# Fitting a minibinder to a mixed charged and nonpolar surface

How can a small protein cover exposed nonpolar side chains, pair with a stretch of backbone and accommodate neighboring acids and bases all at once? That is the problem posed by this site on a putative DNA-binding transcriptional regulator from Hyphomicrobiales. All structures and binding effects here are model predictions, and experiments might show otherwise.

Target sequence: MAARQSSETIISPETGETLTRGVRPFTVIYKGESMTVDLPGYYPASQGEGVHVGDDMAATDAALRILKEKVDGVPAPETIRRMRTKLKLSQREAGSLFKVGENAFDKYERGLIEPSGPTIQLMTLLEKHPELLDELR

Starting binder, 64 residues: MIKIRVYWKSEEVKKRIRELAKEGKILVGNKQEVLKDGKYVWRQNLWFKEKKDYEEFIELLLKN

In silico complex, binder last:
């Protein structure tokens, strides 16, 4: 599939005004913690909110992953990769042993989905006590 | 376009919103965390280009 071309302007679905492609700061808030990102979008000339398309929201998703790790302990994708690699497991082996499916760790490590709380706890336990891994085989 | 202000938490709904945005079928507003009925959920405006996609999305919301 060919990549979608963005246009310089669109018409606001809310106001009918012309919105122009740009980047503006946006503050992501998660459970009282915050982080400001440069958020691509189509914006009015005024200070109003923009609208977003395609992968524009990736910046806020990245910030949310950082905030969730800070607040809830959900590991970032690169942390998940380090934990798995330290256990000497391929992505498919980890998915099978953790009963989350053979494709789950690929998705965790690409940031496409988040591991569940029990999966995080099991990963954390095994990182601290890697000898227990043989009990799951 | 058909506008909805959606409140959602599930990974299935998140995945569908991302798919629709990548396929160019919706415009998305900012995602804001809100407290609703004692739970943190996401509030987000979506604008659907086609009624069929909106109707299918509503069915997904009702299952979640």
């Amino acid at each position: 599939m060919a990549a979608r071309q963005s246009s310089e302007t669109i018409i606001s679905p809310e106001t009918g005004e012309t919105l122009t492609r740009g980047v503006r700061p946006f503050t992501v808030i998660y459970k009282g913690e915050s982080m400001t990102v440069d958020l691509p979008g189509y914006y009015p000339a005024s200070q109003g909110e923009g609208v977003h398309v395609g992968d524009d929201m990736a910046a806020t998703d990245a910030a949310l992953r950082i905030l969730k790790e800070k607040v809830d302990g959900v590991p970032a994708p690169e942390t998940i990769r380090r934990m798995r690699t330290k256990l000497k497991l391929s992505q498919r082996e980890a998915g099978s042993l953790f009963k989350v499916g053979e494709n789950a760790f690929d998705k965790y490590e690409r940031g496409l989905i988040e591991p569940s709380g029990p999966t995080i706890q099991l990963m954390t336990l095994l990182e601290k006590h890697p000898e227990l891994l043989d009990e799951l085989r | 376009m058909i506008k909805i202000r959606v409140y959602w938490k599930s990974e299935e709904v998140k995945k569908r919103i991302r798919e629709l945005a990548k396929e160019g079928k919706i415009l998305v507003g900012n995602k804001q965390e809100v407290l609703k009925d004692g739970k943190y959920v996401w509030r987000q405006n979506l604008w659907f280009k086609e009624k069929k996609d909106y109707e299918e999305f509503i069915e997904l919301l009702l299952k979640n």

Each trial mutates the template, the best design so far, and is judged against it. Residues belong to the binder unless marked as the target's.

## Trial 1

E33, in strand 3, lies against target Y30 and hydrogen-bonds to the backbone of target K31. What does E33P do?

Result: It is predicted to be harmless. Proline loses both contacts and only grazes target I29, while E11 gains contact with target L112. The glutamate's interactions seem dispensable. The starting design remains the template.

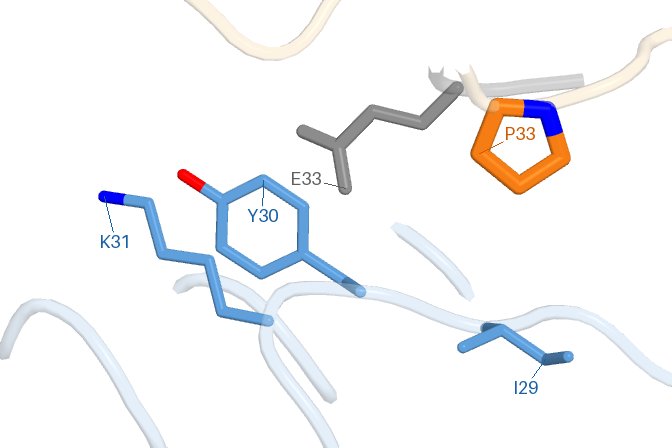
E33P beside target I29, Y30 and K31, with the old side chain gray, the new one orange and target residues blue. Each close-up shows one of several predicted models, with close polar atoms joined by dashes; only those that persist from model to model count as bonds in the text.

## Trial 2

E11, in helix 1, sits near the like-charged target E114. V28, in strand 2, touches target H52 and pairs with its backbone. W47, in strand 4, covers target P13 and E14, hydrogen-bonding to the latter. How does E11Y+V28S+W47L fare?

Result: The combination is predicted to be severely harmful, leaving no reliable binding pose. Lost packing at 28 or 47 may be responsible, but the effects cannot be separated.

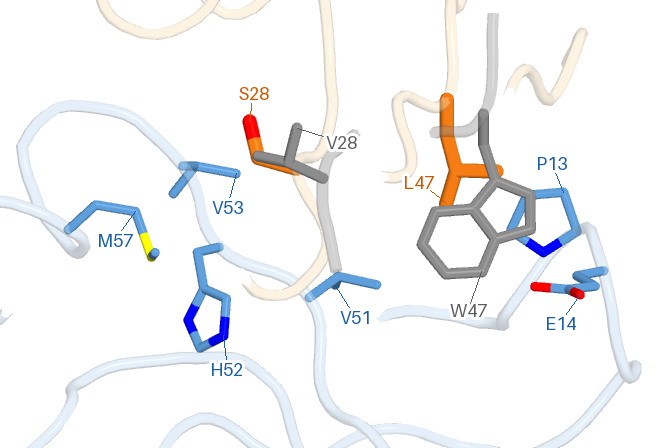
V28S+W47L near target P13, E14 and H52.

## Trial 3

K31, in a loop, forms a salt bridge with target D61. E11 neighbors target E114, and W47 rests on target P13 and E14. What follows from E11N+K31L+W47K?

Result: This is predicted to be very harmful, and the binder cannot be placed with confidence. One possible cause is that lysine lacks tryptophan's flat face for covering a proline ring.

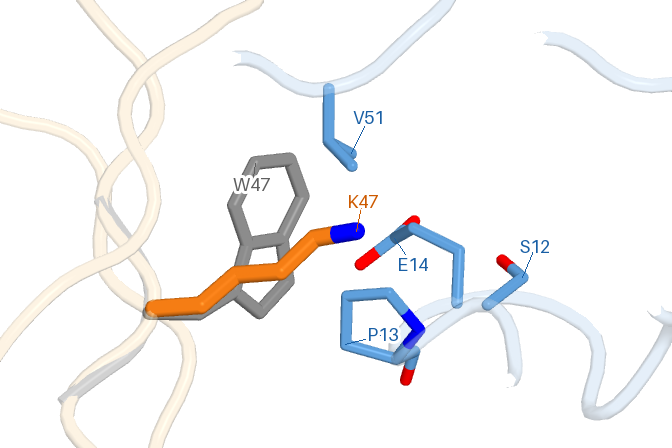
W47K laid onto the template's pose, near target P13, E14 and V51.

## Trial 4

R18, in helix 1, pairs with target D61 but also approaches the positive target R65. What is the effect of R18L?

Result: The mutation is predicted to be harmless. Leucine makes no lasting target contact, and E33 slips off target Y30. Losing an attraction and a repulsion together may roughly cancel.

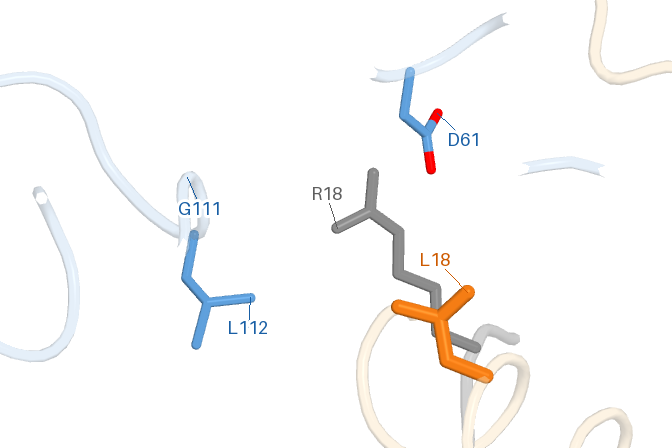
R18L with target D61, G111 and L112.

## Trial 5

E33 touches target Y30 and the backbone of target K31. How does the bulkier E33W compare?

Result: It is predicted to be harmless, with no gain. Tryptophan keeps the packing on target Y30 without the hydrogen bond, suggesting that this position tolerates very different shapes.

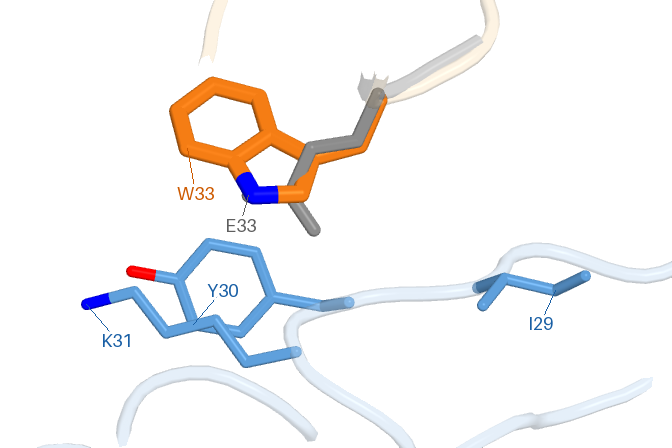
E33W beside target I29, Y30 and K31.

## Trial 6

L27, in strand 2, nestles against target P13 and V51. What happens with L27E?

Result: This single mutation is predicted to be severely harmful, and no dependable pose remains. The likely reason is that these nonpolar partners cannot repay the cost of stripping water from a carboxylate.

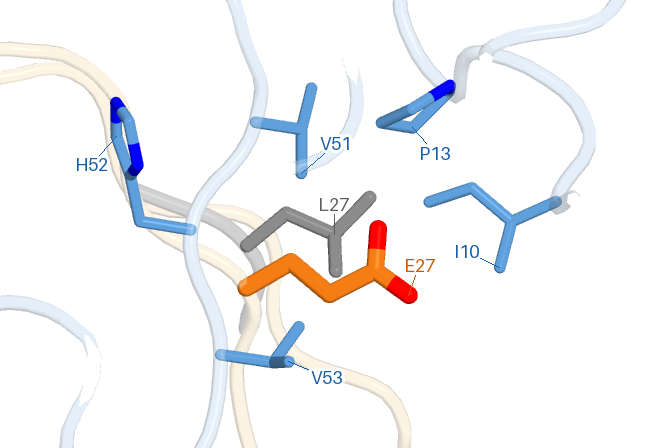
L27E near target I10, P13 and V51.

## Trial 7

W47 covers target P13 and E14 and donates a hydrogen bond to that glutamate. How does W47Y fare?

Result: The swap is predicted to be harmless. Tyrosine preserves both packing and hydrogen bond, so a smaller aromatic ring appears sufficient. The template is still the starting design.

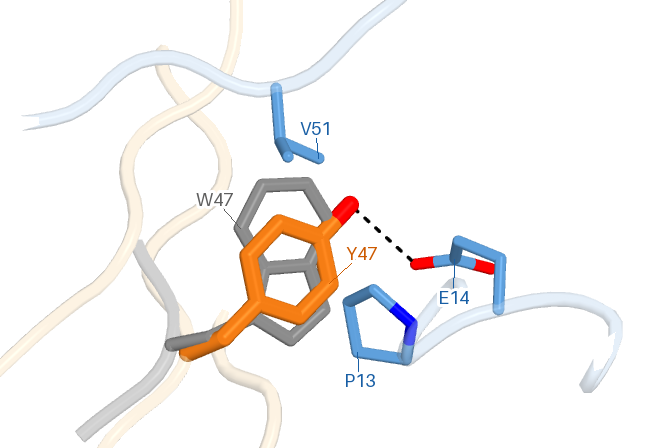
W47Y with target P13, E14 and V51.

## Trial 8

K14, in helix 1, lies near the positive target K68. N30, in a loop, touches target F26 and hydrogen-bonds to target H52. What does K14R+N30E do?

Result: The pair is predicted to be helpful and enters the template. R14 forms a salt bridge with target D61. E30 packs against target F26 and E49, making a backbone hydrogen bond to the latter despite their like charges. R18 gains a salt bridge with target D55, while V28 loses its packing on target H52. Better charge pairing, a closer loop fit or both could explain the gain.

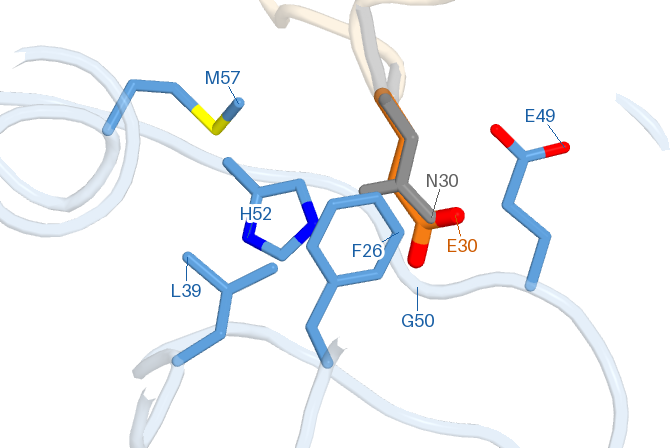
N30E among target F26, E49 and H52.

## Trial 9

V28 pairs with the backbone of target H52, and W47 lies over target P13 and E14. What comes of V28M+W47R?

Result: The prediction is strongly harmful, with no trustworthy pose. Losing the aromatic ring is a plausible cause, as in trials 2 and 3, though replacing the strand-favoring valine may also matter.

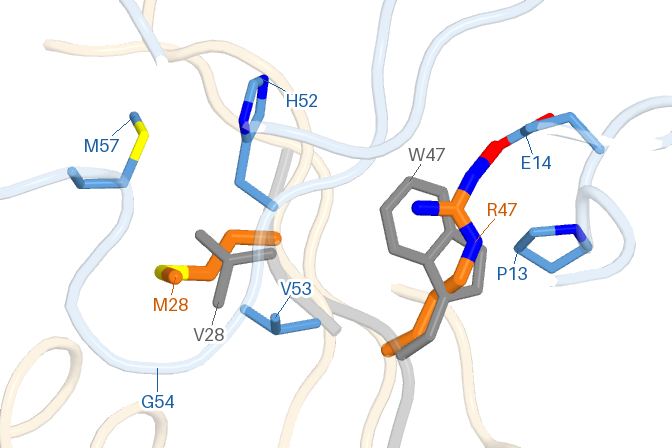
V28M+W47R near target P13, E14 and H52.

## Trial 10

L27 contacts target P13 and V51, and E30 contacts target F26 and E49. R43, in strand 4, has no steady target partner. How does L27E+E30D+R43E fare?

Result: It is predicted to be severely harmful, and no convincing complex emerges. L27E did as much alone, so little can be inferred about its companions.

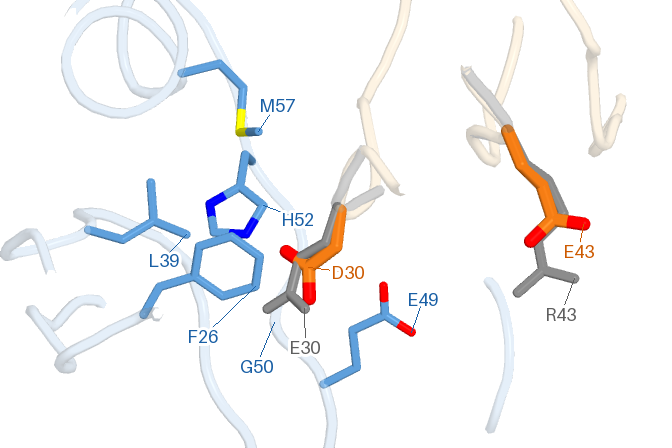
E30D+R43E laid onto the template's pose, with target F26, E49 and H52.

## Trial 11

R18 forms salt bridges with target D55 and D61, while E33 meets target Y30 and the backbone of target K31. What does R18H+E33L change?

Result: Together they are predicted to be harmless, and the template stays. H18 hydrogen-bonds to target D55, L33 rests on target Y30, and V28 regains its packing on target H52. E11 also moves clear of target E114. These adjustments may offset the lost salt bridges.

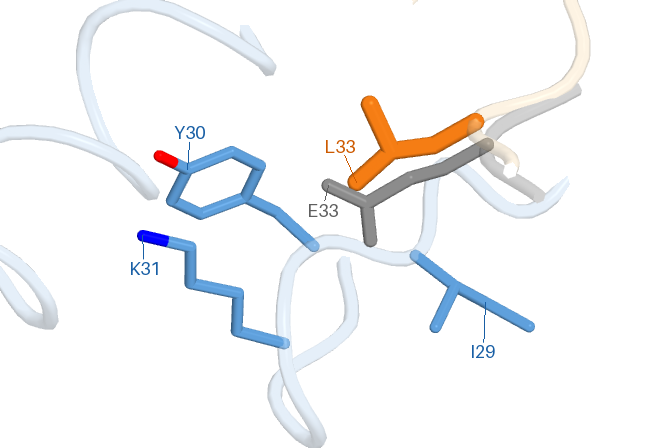
E33L beside target I29, Y30 and K31.

## Trial 12

W42, in strand 4, sits against target Y30 and L64. What is the effect of W42F?

Result: It is predicted to be helpful, and F42 joins the template. Phenylalanine keeps only the contact with target L64, but R14 now packs against target D61, K31 meets target M57, and Q32 hydrogen-bonds to target E49. The smaller ring may let the surrounding interface settle closer.

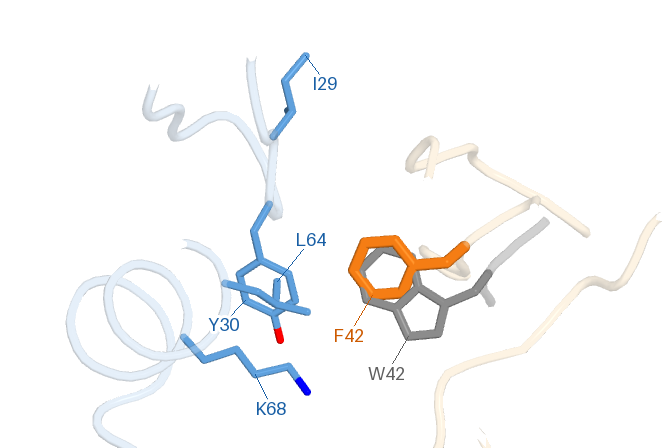
W42F near target Y30, L64 and K68.

## Trial 13

R18 bridges target D55 and D61 and touches target A58. E30 lies against target F26 and E49, and F42 against target L64. How does R18K+E30N+F42W compare?

Result: The set is predicted to be very harmful. K18 only brushes target D55, N30 touches target F26 and hydrogen-bonds to target H52, and W42 stays on target L64. R14, K31 and Y40 lose packing, although K3 and W47 gain contacts with target E14. Undoing mutations from trials 8 and 12 probably contributes, but no single cause is isolated.

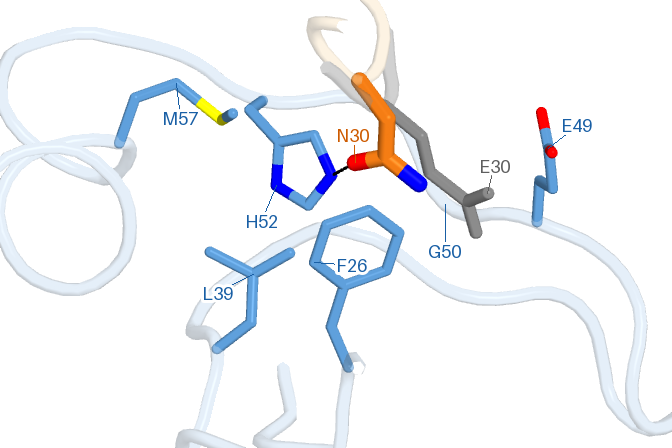
E30N among target F26, E49 and H52.

## Trial 14

R18 and K31 both pair with target D61, and R18 with target D55 as well. E33 contacts target Y30 and K31. What does R18E+K31Q+E33K do?

Result: It is predicted to be strongly harmful. E18 puts negative charge beside target D61. Q31 hydrogen-bonds to that aspartate and still touches target M57, while K33 scarcely reaches the target. Y40 and W47 lose some packing, though K22 gains a salt bridge with target D55. Since uncharged residues are tolerated at 18, repulsion there is a reasonable suspect.

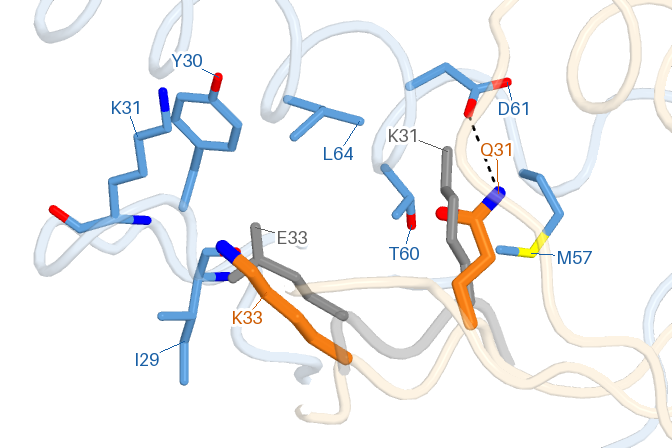
K31Q+E33K near target Y30, K31, M57 and D61.

## Trial 15

L27 rests on target P13 and V51, and E30 on target F26 and E49. What follows from L27E+E30D?

Result: The pair is predicted to be severely harmful, leaving the binder without a reliable placement. Charge on the nonpolar patch is again the likeliest cause, masking any effect of the shorter acid at 30.

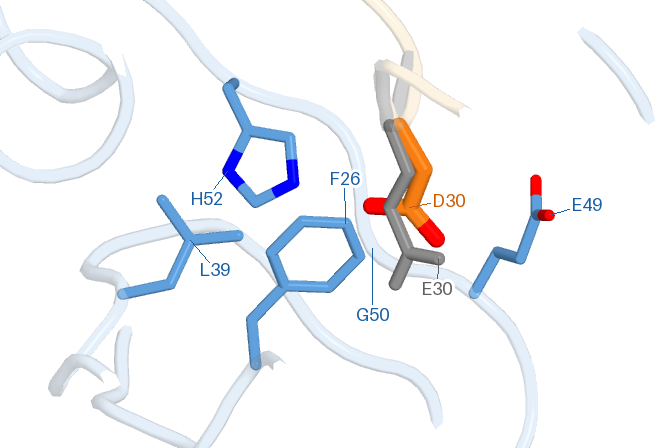
E30D laid onto the template's pose, near target F26, E49 and H52.

## Trial 16

E11 now forms a salt bridge with target K68 and touches target L112 and E114. L27 and W47 share target P13, also reaching target V51 and E14, respectively. How does E11H+L27Q+W47V fare?

Result: The prediction is very harmful, with no credible pose. A polar residue at 27 and a small one at 47 probably cover target P13 poorly; the histidine's role is unknown.

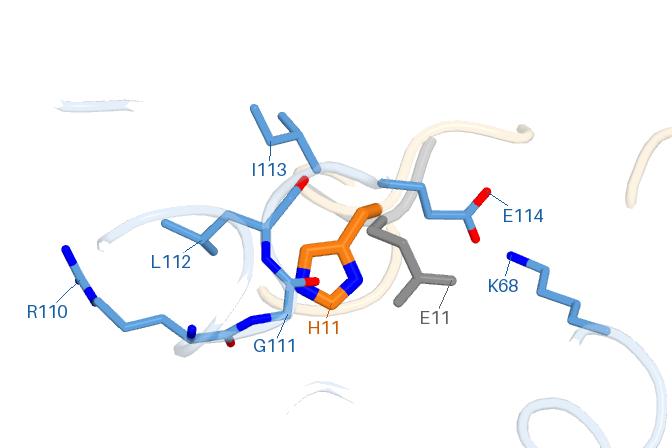
E11H laid onto the template's pose, near target K68, L112 and E114.

## Trial 17

E11 pairs with target K68, K22 in helix 1 touches target D55, and E33 contacts target Y30 and K31. What does E11M+K22R+E33V change?

Result: The trio is predicted to be harmless and is not carried forward. M11 lies against target G111 and L112, R22 forms a salt bridge with target D55, and V33 meets target Y30. Meanwhile R14 loses its bridge to target D61, and R18 its bridge to target D55, so gains and losses may balance.

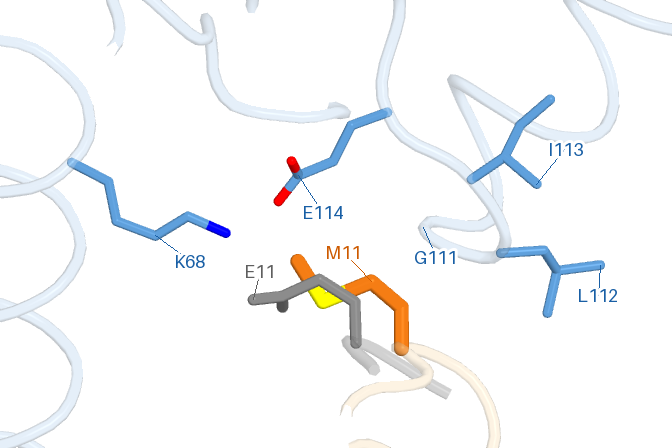
E11M with target K68, G111 and L112.

## Trial 18

E11 reaches target K68, L112 and E114, while R18 spans target D55, A58 and D61. What is the effect of E11D+R18K, which preserves both charges?

Result: It is predicted to be harmful. D11 has no stable target contact, K18 only skims target D61, and R14 and K31 lose packing. Shorter reach may be the cause, although neither mutation is tested alone.

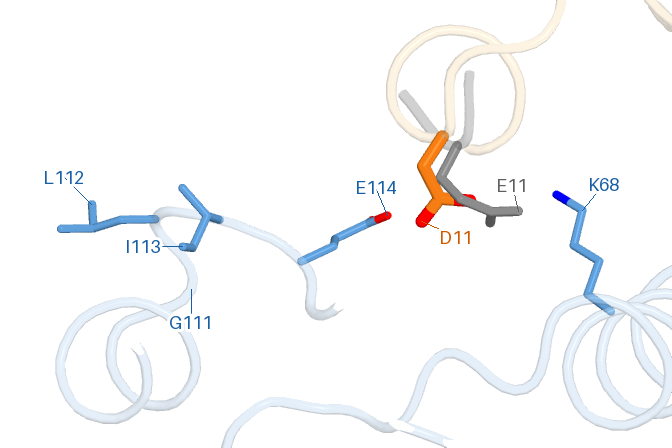
E11D near target K68, L112 and E114.

## Trial 19

E12, in helix 1, makes a backbone hydrogen bond with target L112. R18 bridges target D55 and D61, and K31 touches target M57 and pairs with target D61. How does E12R+R18K+K31A fare?

Result: The combination is predicted to be helpful and becomes the template. R12 has no steady target partner, K18 pairs with target D61, and A31 grazes target F26 and M57. Q32 loses its bond to target E49, but E30 gains packing on target L39 and backbone-mediated hydrogen bonds with target E49 and G50. Trimming residue 31 may let the loop seat better. R18K also appears in harmful combinations, so its own contribution is unclear.

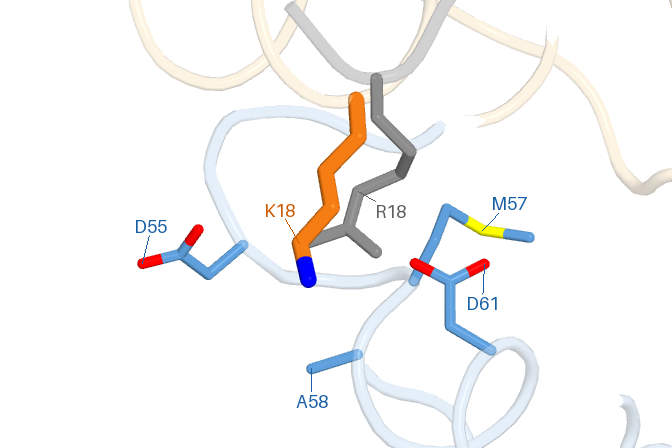
R18K near target D55, A58 and D61.

## What this target wants from a binder

The best design overall comes from trial 19 and carries E12R+K14R+R18K+N30E+K31A+W42F. It is predicted to be far better than the start, with a confidently modelled interface.

Final sequence: MIKIRVYWKSERVRKRIKELAKEGKILVGEAQEVLKDGKYVFRQNLWFKEKKDYEEFIELLLKN

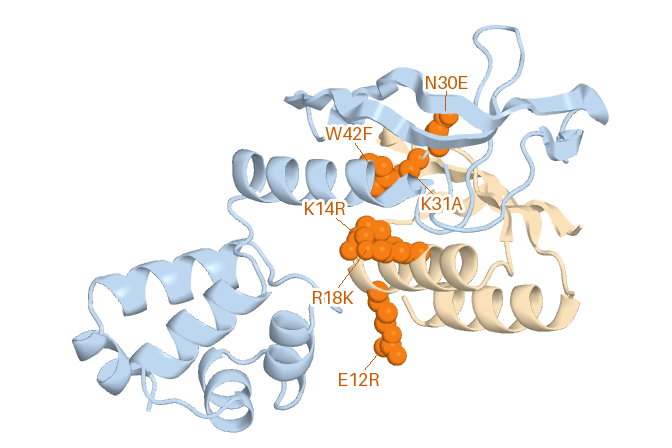
The whole final complex, with the target pale blue, the binder pale orange and side chains that differ from the start as orange spheres.

The predictions favor nonpolar cover for target P13 and its neighbors: leucine at 27 and an aromatic ring, tryptophan or tyrosine, at 47. Backbone hydrogen bonds from V28 to target H52 and from A21 to target G54 appear to align the binder. At 42, phenylalanine is preferred to tryptophan beside target Y30 and L64.

They also favor glutamate at 30, fitted among target F26, L39, E49 and H52, together with alanine at 31 and basic residues at 14 and 18 facing target D61. These preferences come from combined mutations, and 18 also tolerates uncharged residues. Position 33 accepts varied side chains, while at 11 glutamate and methionine reach the target where aspartate does not.

The clearest thing to avoid is an acid at 27. The predictions also disfavor combinations that remove the aromatic ring at 47 or place an acid at 18 beside target D61.